# Fitting a minibinder to ribosome maturation factor RimM

A phenylalanine on one strand of RimM is the landmark of this site, an aromatic ring among leucines, valines and prolines. The structures and binding effects described here all come from computation, not measurement.

RimM target sequence: MTDSPEETTVRVAVGRITRAHGVHGEVGVQVRTDDPDRRFAAGAVLTTDTGVTLTVQRTRWHSGRLLVRFAGIDDRTTAEDLRGRVLFAEVDERVRPEDPEEYYDYQLIGMRVETVTGQEIGVVREVLHLPGQDVLAIERSADGDAFVPFVAALVPEVDVDQRRLRIDPPPGLLEL

Starting minibinder: RSEAERARRFAARRSEGLPFAERIVDVEVLPAPGGYVFVFAYAERDGRLIKMPYYATPEEVRR

Backbone model:
């Protein structure tokens, strides 16, 4: 049984402001979320690493880069003052993707990893999005990272509420 | 083409465009559950050897 409050949210890094673009207050954003259209939707409220709250007024994609205009940031000088800041969104820890077999990276990162027999392996450090396959990068305390393809045959249990997942690694998967 | 050469080509395709793709030094194929295979690509990163697993059907590896 989990005891996390329903109203608890978590700050998730969704991007980093790069440099001002143009003269009307747009900034470039280095995207750090797998759902930028939702996280940077008009009206989204984001907080910087310095605690400043910014509201997205509009966004557009330009040559593969995300350009964002924040309410109240109307000229290049003010926009350039934001350069380098990290943007956070507050998300409900229990919100799941529309597909019940799909998990957001922030849900997986930090989960404890054990085998189906209860052996503790480590903690998910990163989710690698490779061609044709997602792979969990698991930080281990005594060894280098372990990599596990994120497929049902190898990861039969993901428990978001208890922050734990279980792997069923055949011989050879975890050993170098 | 040998099975080893096919596995190497498969790993190169799956790794195309990734930072470690040019640093793969070895490839290994092992049986995996359900009639699949693991193709392990061994790559150097930051002075360490990493083992990147690909989980695939034998047919995918043969392409």
């Amino acid at each position: 049984m989990t005891d996390s409050p329903e109203e608890t949210t978590v700050r998730v890094a969704v991007g980093r402001i790069t440099r001002a673009h143009g003269v009307h207050g747009e900034v470039g954003v280095q995207v750090r979320t797998d759902d930028p259209d939702r996280r940077f939707a008009a009206g989204a409220v984001l907080t910087t690493d310095t605690g400043v709250t910014l509201t997205v007024q509009r966004t557009r994609w330009h040559s593969g880069r995300l350009l964002v205009r924040f309410a109240g940031i109307d000229d290049r000088t003010t926009a350039e003052d934001l350069r380098g800041r990290v943007l956070f969104a507050e998300v409900d820890e229990r919100v799941r993707p529309e597909d019940p077999e799909e998990y957001y990276d922030y849900q997986l990162i930090g989960m404890r990893v054990e085998t189906v027999t209860g052996q503790e392996i480590g903690v998910v450090r990163e989710v690698l999005h490779l061609p044709g396959q997602d792979v969990l990068a698991i930080e281990r305390s005594a060894d280098g990272d372990a990599f596990v393809p994120f497929v049902a045959a190898l990861v039969p249990e993901v428990d978001v509420d208890q922050r734990r997942l279980r792997i069923d690694p055949p011989p050879g998967l975890l050993e170098l | 083409r040998s099975e080893a050469e096919r596995a190497r080509r498969f790993a190169a395709r799956r790794s195309e465009g990734l930072p470690f793709a040019e640093r793969i030094v070895d490839v290994e194929v092992l049986p995996a559950p359900g009639g699949y295979v693991f193709v392990f690509a061994y790559a150097e990163r930051d002075g360490r050897l990493i083992k990147m697993p690909y989980y695939a059907t034998p047919e995918e590896v043969r392409r």

That phenylalanine is target F147, and at the outset it meets I50, M52 and P53 on the binder's third strand. Further along, binder Y55 makes a backbone hydrogen bond to target Q133. On the binder's second strand, F38 lies against target L154, P170 and L173.

## The helix and the first strand

With R8Y/G17L applied, binding to the target should strengthen greatly. Both positions are in the binder's helix: position 8 has no stable contact before or after, and L17 only grazes target P131. The binder shifts, however. Its F38 leaves target L154, P170 and L173, while its L30 reaches target L173 and its A32 and V37 reach target P170.

Leucine favors a helix more than glycine does and may support this new seating, but neither substitution is tested alone. This variant becomes the working design.

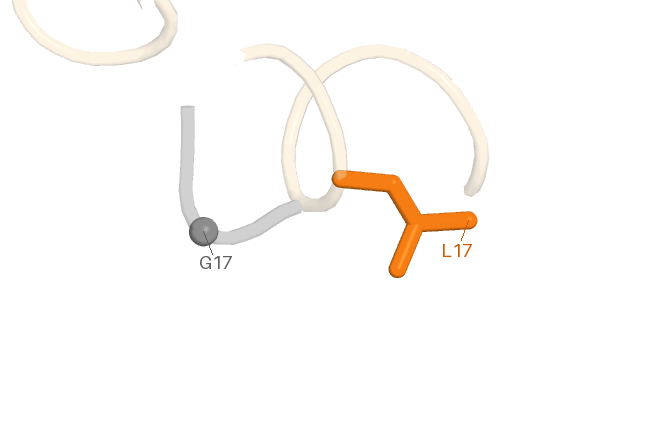
G17L with the old binder laid onto the new pose, the old side chain gray and the new orange; target residues, blue in close-ups, are too distant to appear here. Here and below, any dashes link polar atoms that lie close in one sampled model; some don't hold up in repeat predictions, and the text doesn't count them.

When R14K/L30V is introduced, the predicted complex is far weaker than the working design's. Lysine keeps the helix's hydrogen bond to the backbone of target P131, but valine on the first strand loses leucine's contacts with target G172 and L173. The binder shifts again, its F38 returning to target P170 as its A32 and V37 leave. The shorter reach of valine is a plausible cause.

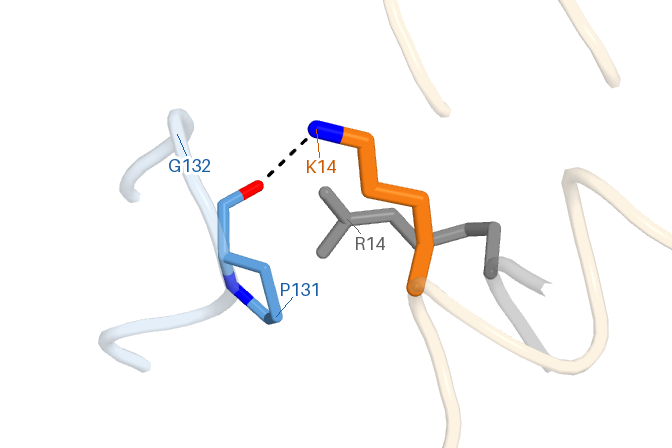
R14K near target P131 and G132, with the old binder laid onto the new pose.

The L30E/V39N variant shows sharply reduced binding in the prediction. Binder E30 touches target P170 and hydrogen-bonds to the backbone of G172 and L173, while N39 on the binder's second strand loses valine's contact with target L176. The new bonds probably cannot repay the cost of putting polar groups beside a greasy surface.

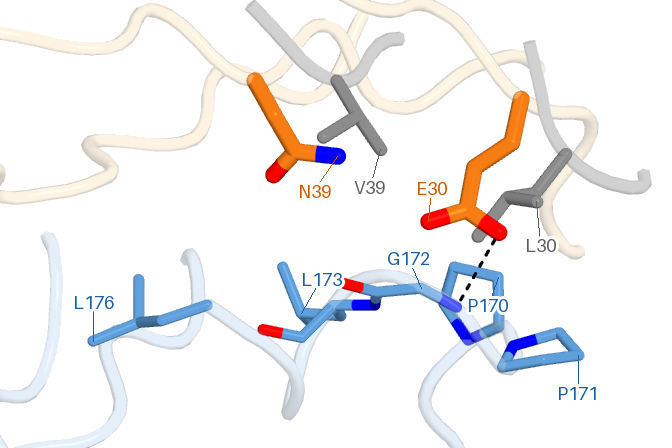
L30E/V39N beside target P170, G172, L173 and L176.

## The central strands and neighboring loops

P33A/Y55F leaves the binder's modelled hold looser than the working design's. In the loop, alanine only brushes target A153, where proline rested on L154. Binder F55 retains tyrosine's backbone bond to target Q133 and its packing against P149, V151, A153 and L154, though binder I50 loses target F147. The loop looks the likelier cause, but a role for the missing hydroxyl is not excluded.

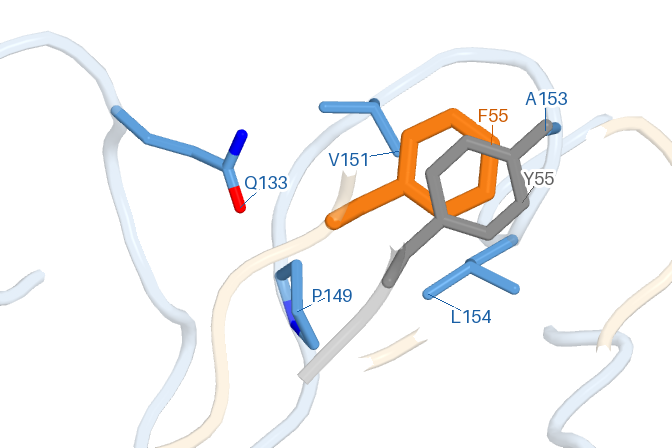
Y55F among target Q133, P149, V151, A153 and L154.

Applying V37P/V39L should weaken binding severely. These second-strand valines meet target P170 and L176 respectively, and without them the binder cannot be placed reliably. Proline lacks the backbone NH used in strand pairing, so damage to the sheet is a reasonable guess.

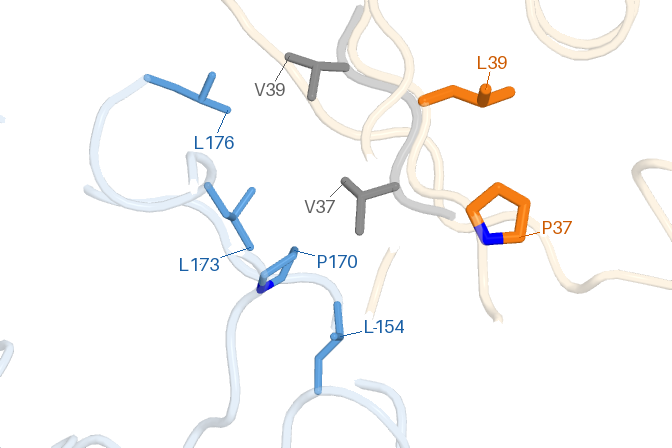
V37P/V39L laid onto the earlier design's pose, with target L154, P170, L173 and L176.

With F20L/K51R introduced, the computed complex is much weaker. Binder F20, in a loop, only skims target L130, and K51 on the third strand lies along target L176. The variant has no trustworthy bound arrangement, and the old contacts do not explain why such mild changes cost so much.

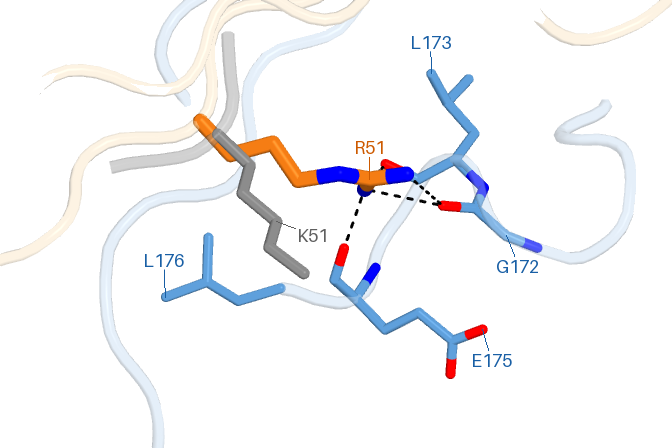
K51R near target G172, L173, E175 and L176.

The L18K/Y55R variant is predicted to bind far less well. Binder loop residue L18 has no lasting contact in the working design, whereas Y55 covers the target's P149, V151, A153 and L154. The new placement is uncertain, but a charged arginine would be a poor match for that nonpolar patch.

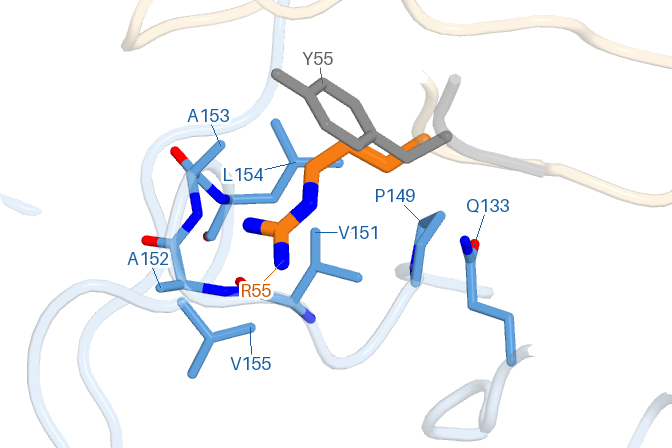
Y55R laid onto the earlier design's pose, with target Q133, P149, V151 and L154.

E28F/Y54N leaves the expected hold much looser. Binder E28 on the first strand is at the fringe of target L176, and Y54 on the third leans on target Q133. No dependable complex emerges. Asparagine may be too small to replace the ring, although the added phenylalanine could also be responsible.

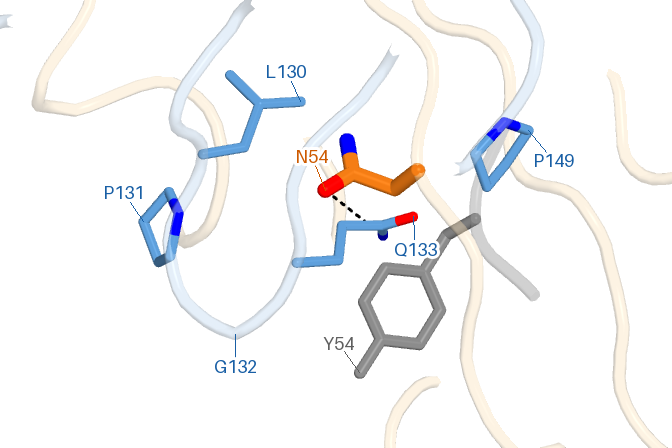
Y54N beside target P131, G132 and Q133.

When P19F/Y54L is applied, binding should fall steeply. Binder P19 sits against target L130 and P131, close to where binder Y54 meets target Q133. The variant's position is unresolved, so it is only an inference that this corner benefits from a rigid loop proline, a flat ring at 54, or both.

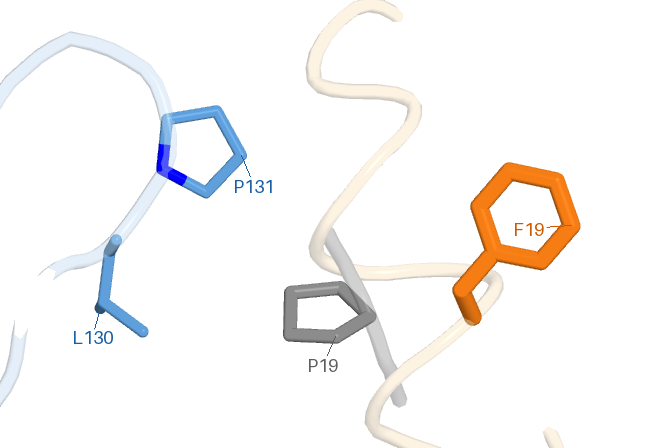
P19F laid onto the earlier design's pose, next to target L130 and P131.

## The strand across target F147

Introducing M52S/P53F gives a far weaker predicted complex. In the working design, still R8Y/G17L, M52 spreads over target L128, L130, V135 and F147, and P53 nestles against target V135, F147, P149 and L173. The variant finds no convincing fit. Serine offers little nonpolar surface, and phenylalanine may crowd the space that proline fills.

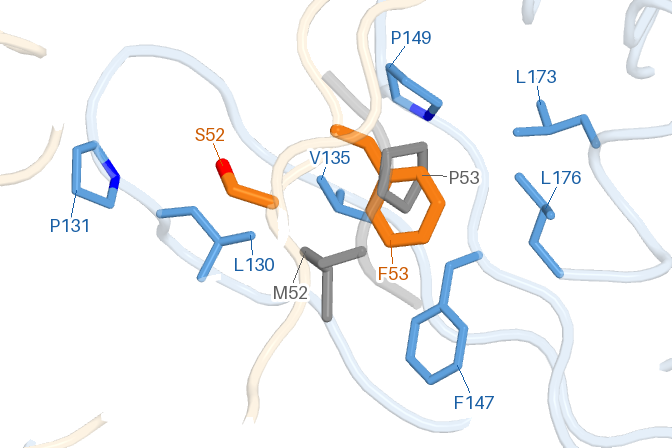
M52S/P53F facing target L130, V135, F147, P149 and L173.

The I50G/M52R variant shows greatly reduced binding as modelled. Glycine gives up isoleucine's contact with target F147, and arginine keeps only target L130 from methionine's partners. Binder R14 and P33 also lose their contacts. Arginine has the length, but its charge probably suits this oily surface badly, and glycine may loosen the strand.

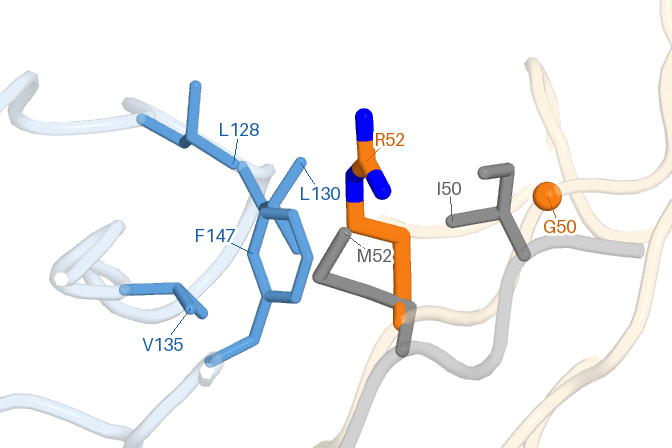
I50G/M52R opposite target L128, L130, V135 and F147.

M52I/Y55F leaves the predicted grip far looser. Binder F55 again keeps tyrosine's contacts, but I52 reaches only target F147, while binder P33 and I50 lose target L154 and F147 respectively. This suggests that being hydrophobic is not enough at 52, where branched isoleucine lacks methionine's reach.

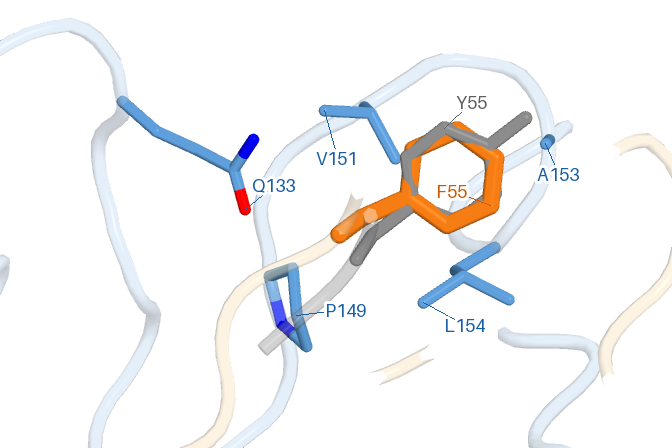
Y55F with target Q133, P149, V151, A153 and L154 around it.

With A32W/M52L applied, binding should weaken markedly. The loop tryptophan keeps alanine's contact with target P170 and adds A153, L154 and D168, but binder P33 loses target L154. Binder L52, like isoleucine, retains only target F147, which binder I50 no longer touches. Losing methionine is again a suspect, though the bulky tryptophan may also displace its neighbor.

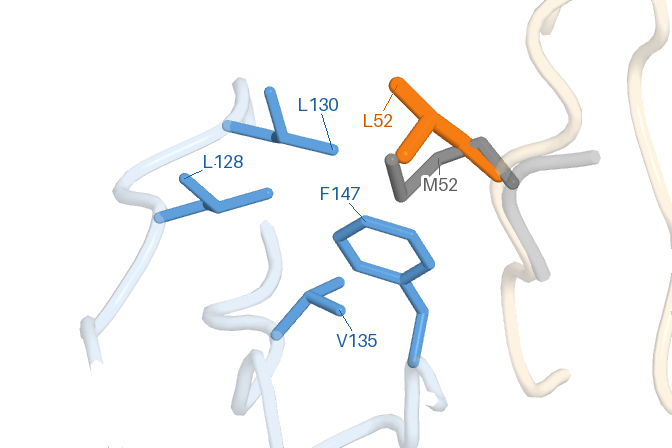
M52L across from target L128, L130, V135 and F147.

## Around target P131 and P170

When L17M/P19N is introduced, the modelled complex is much weaker. Methionine in the helix grazes target P131 just as leucine does, while asparagine in the loop loses proline's contacts with target L130 and P131. Binder L18 moves against target P131, and binder I50 comes off target F147. The pattern points toward the loss of P19 without isolating it.

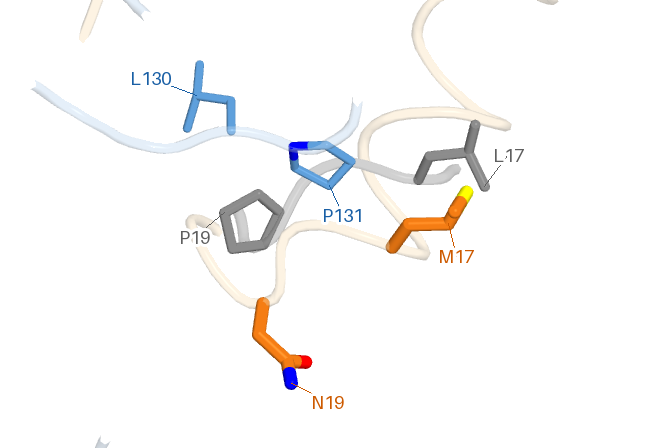
L17M/P19N beside target L130 and P131.

The R14V/P53A variant shows a large drop in predicted binding. Valine cannot make the side-chain hydrogen bond that arginine can offer target P131, and alanine has less surface than proline for target V135, F147, P149 and L173. With no reliable structure for the complex, these effects cannot be separated.

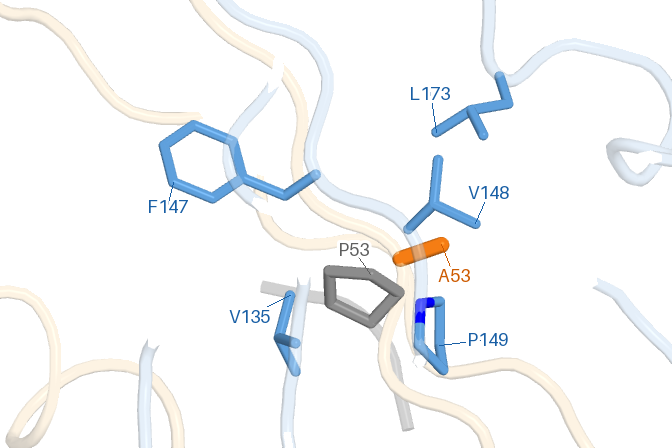
P53A amid target V135, F147, P149 and L173.

L18I/A32L leaves the computed hold far looser. Of these binder loop residues, only A32 has a consistent partner, target P170. The variant cannot be positioned with any certainty. Both larger residues tried at 32 accompany losses, which hints that small is preferable, but each comes with another substitution.

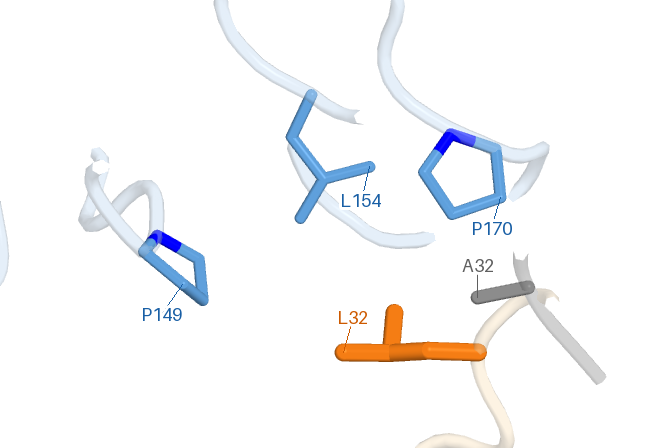
A32L near target P149, L154 and P170.

Applying L17H/P53L should weaken binding substantially. Binder L17 makes only glancing contact with target P131, whereas P53 is central to the interface, and the variant settles into no credible placement. Phenylalanine, alanine and leucine at 53 all share this result, suggesting that proline's compact ring or fixed backbone matters.

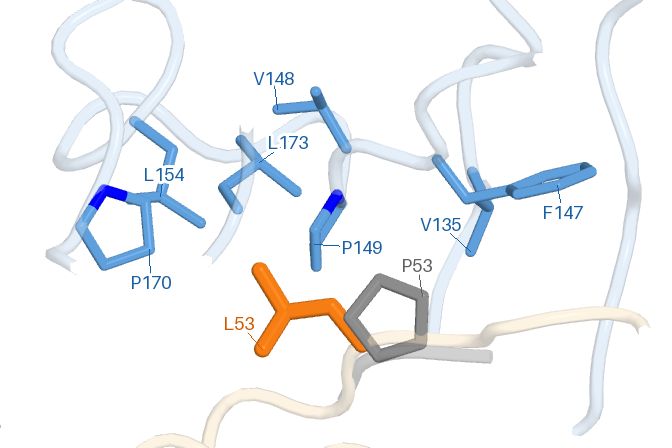
P53L surrounded by target V135, F147, P149 and L173.

When R14I/E28Q is introduced, the predicted complex is tighter. Isoleucine in the helix gives up the hydrogen bond to target P131 and finds no regular partner, and Q28 on the first strand skims target L176 as glutamate did. The gains lie elsewhere: binder L17 now rests against target P131, and binder Y54 hydrogen-bonds to that proline's backbone.

The R14 bond is therefore dispensable in this setting. The benefit seems indirect, perhaps a local resettling, and cannot be assigned to either substitution alone. Both are carried forward.

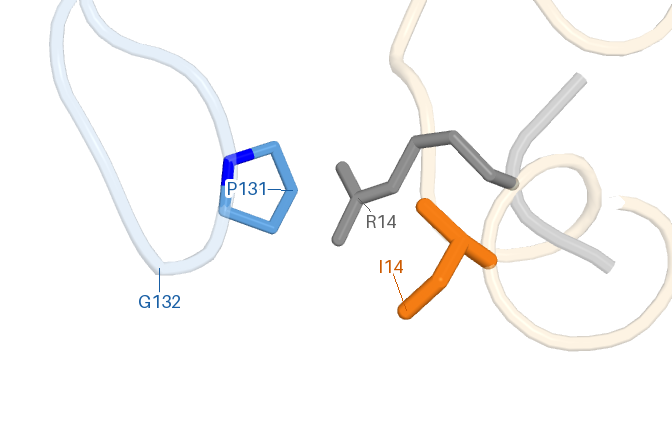
R14I near target P131 and G132.

## The interface as a whole

The best design overall is R8Y/R14I/G17L/E28Q, which is predicted to bind far better than the start and has a confidently modelled interface.

Its sequence: RSEAERAYRFAARISELLPFAERIVDVQVLPAPGGYVFVFAYAERDGRLIKMPYYATPEEVRR

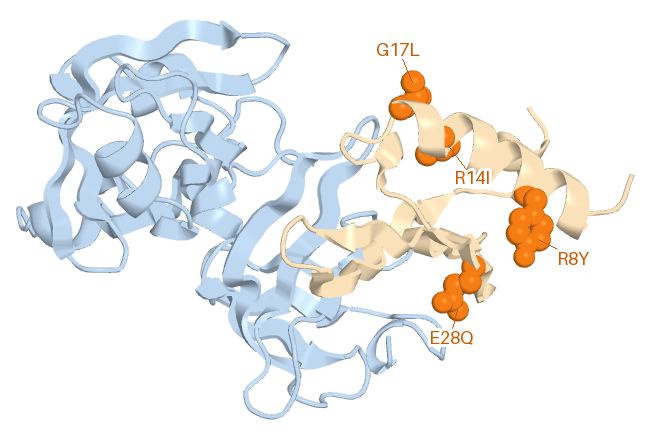
The final complex, with the target pale blue, the binder pale orange and side chains that differ from the start as orange spheres.

The predictions favor a largely nonpolar interface carried by the binder's third strand, although paired substitutions make each single-position preference an inference. Position 52 suits a long, flexible methionine spanning target L128, L130, V135 and F147. Position 53 suits proline, fitted against target F147, P149 and L173. Tyrosine at 54 supplies packing against target Q133 and a hydrogen bond to P131, and an aromatic ring at 55, with tyrosine the best supported, covers target P149, V151, A153 and L154.

Around that strand, the favored binder residues are L17 and P19 at target P131 and L130, a full-length leucine at 30 for target L173, a small A32 at target P170, P33 at target L154, and V39 and K51 at target L176. Binder R45 remains near target R83, a pairing of like charges whose effect is untested.

The predictions argue against charged or polar replacements on the nonpolar patches, shorter or branched side chains at 52, proline at 37, and removal of the binder's prolines at 19, 33 and 53. The predicted gains come from positions at or beyond the edge of the interface, with the central side chains left intact.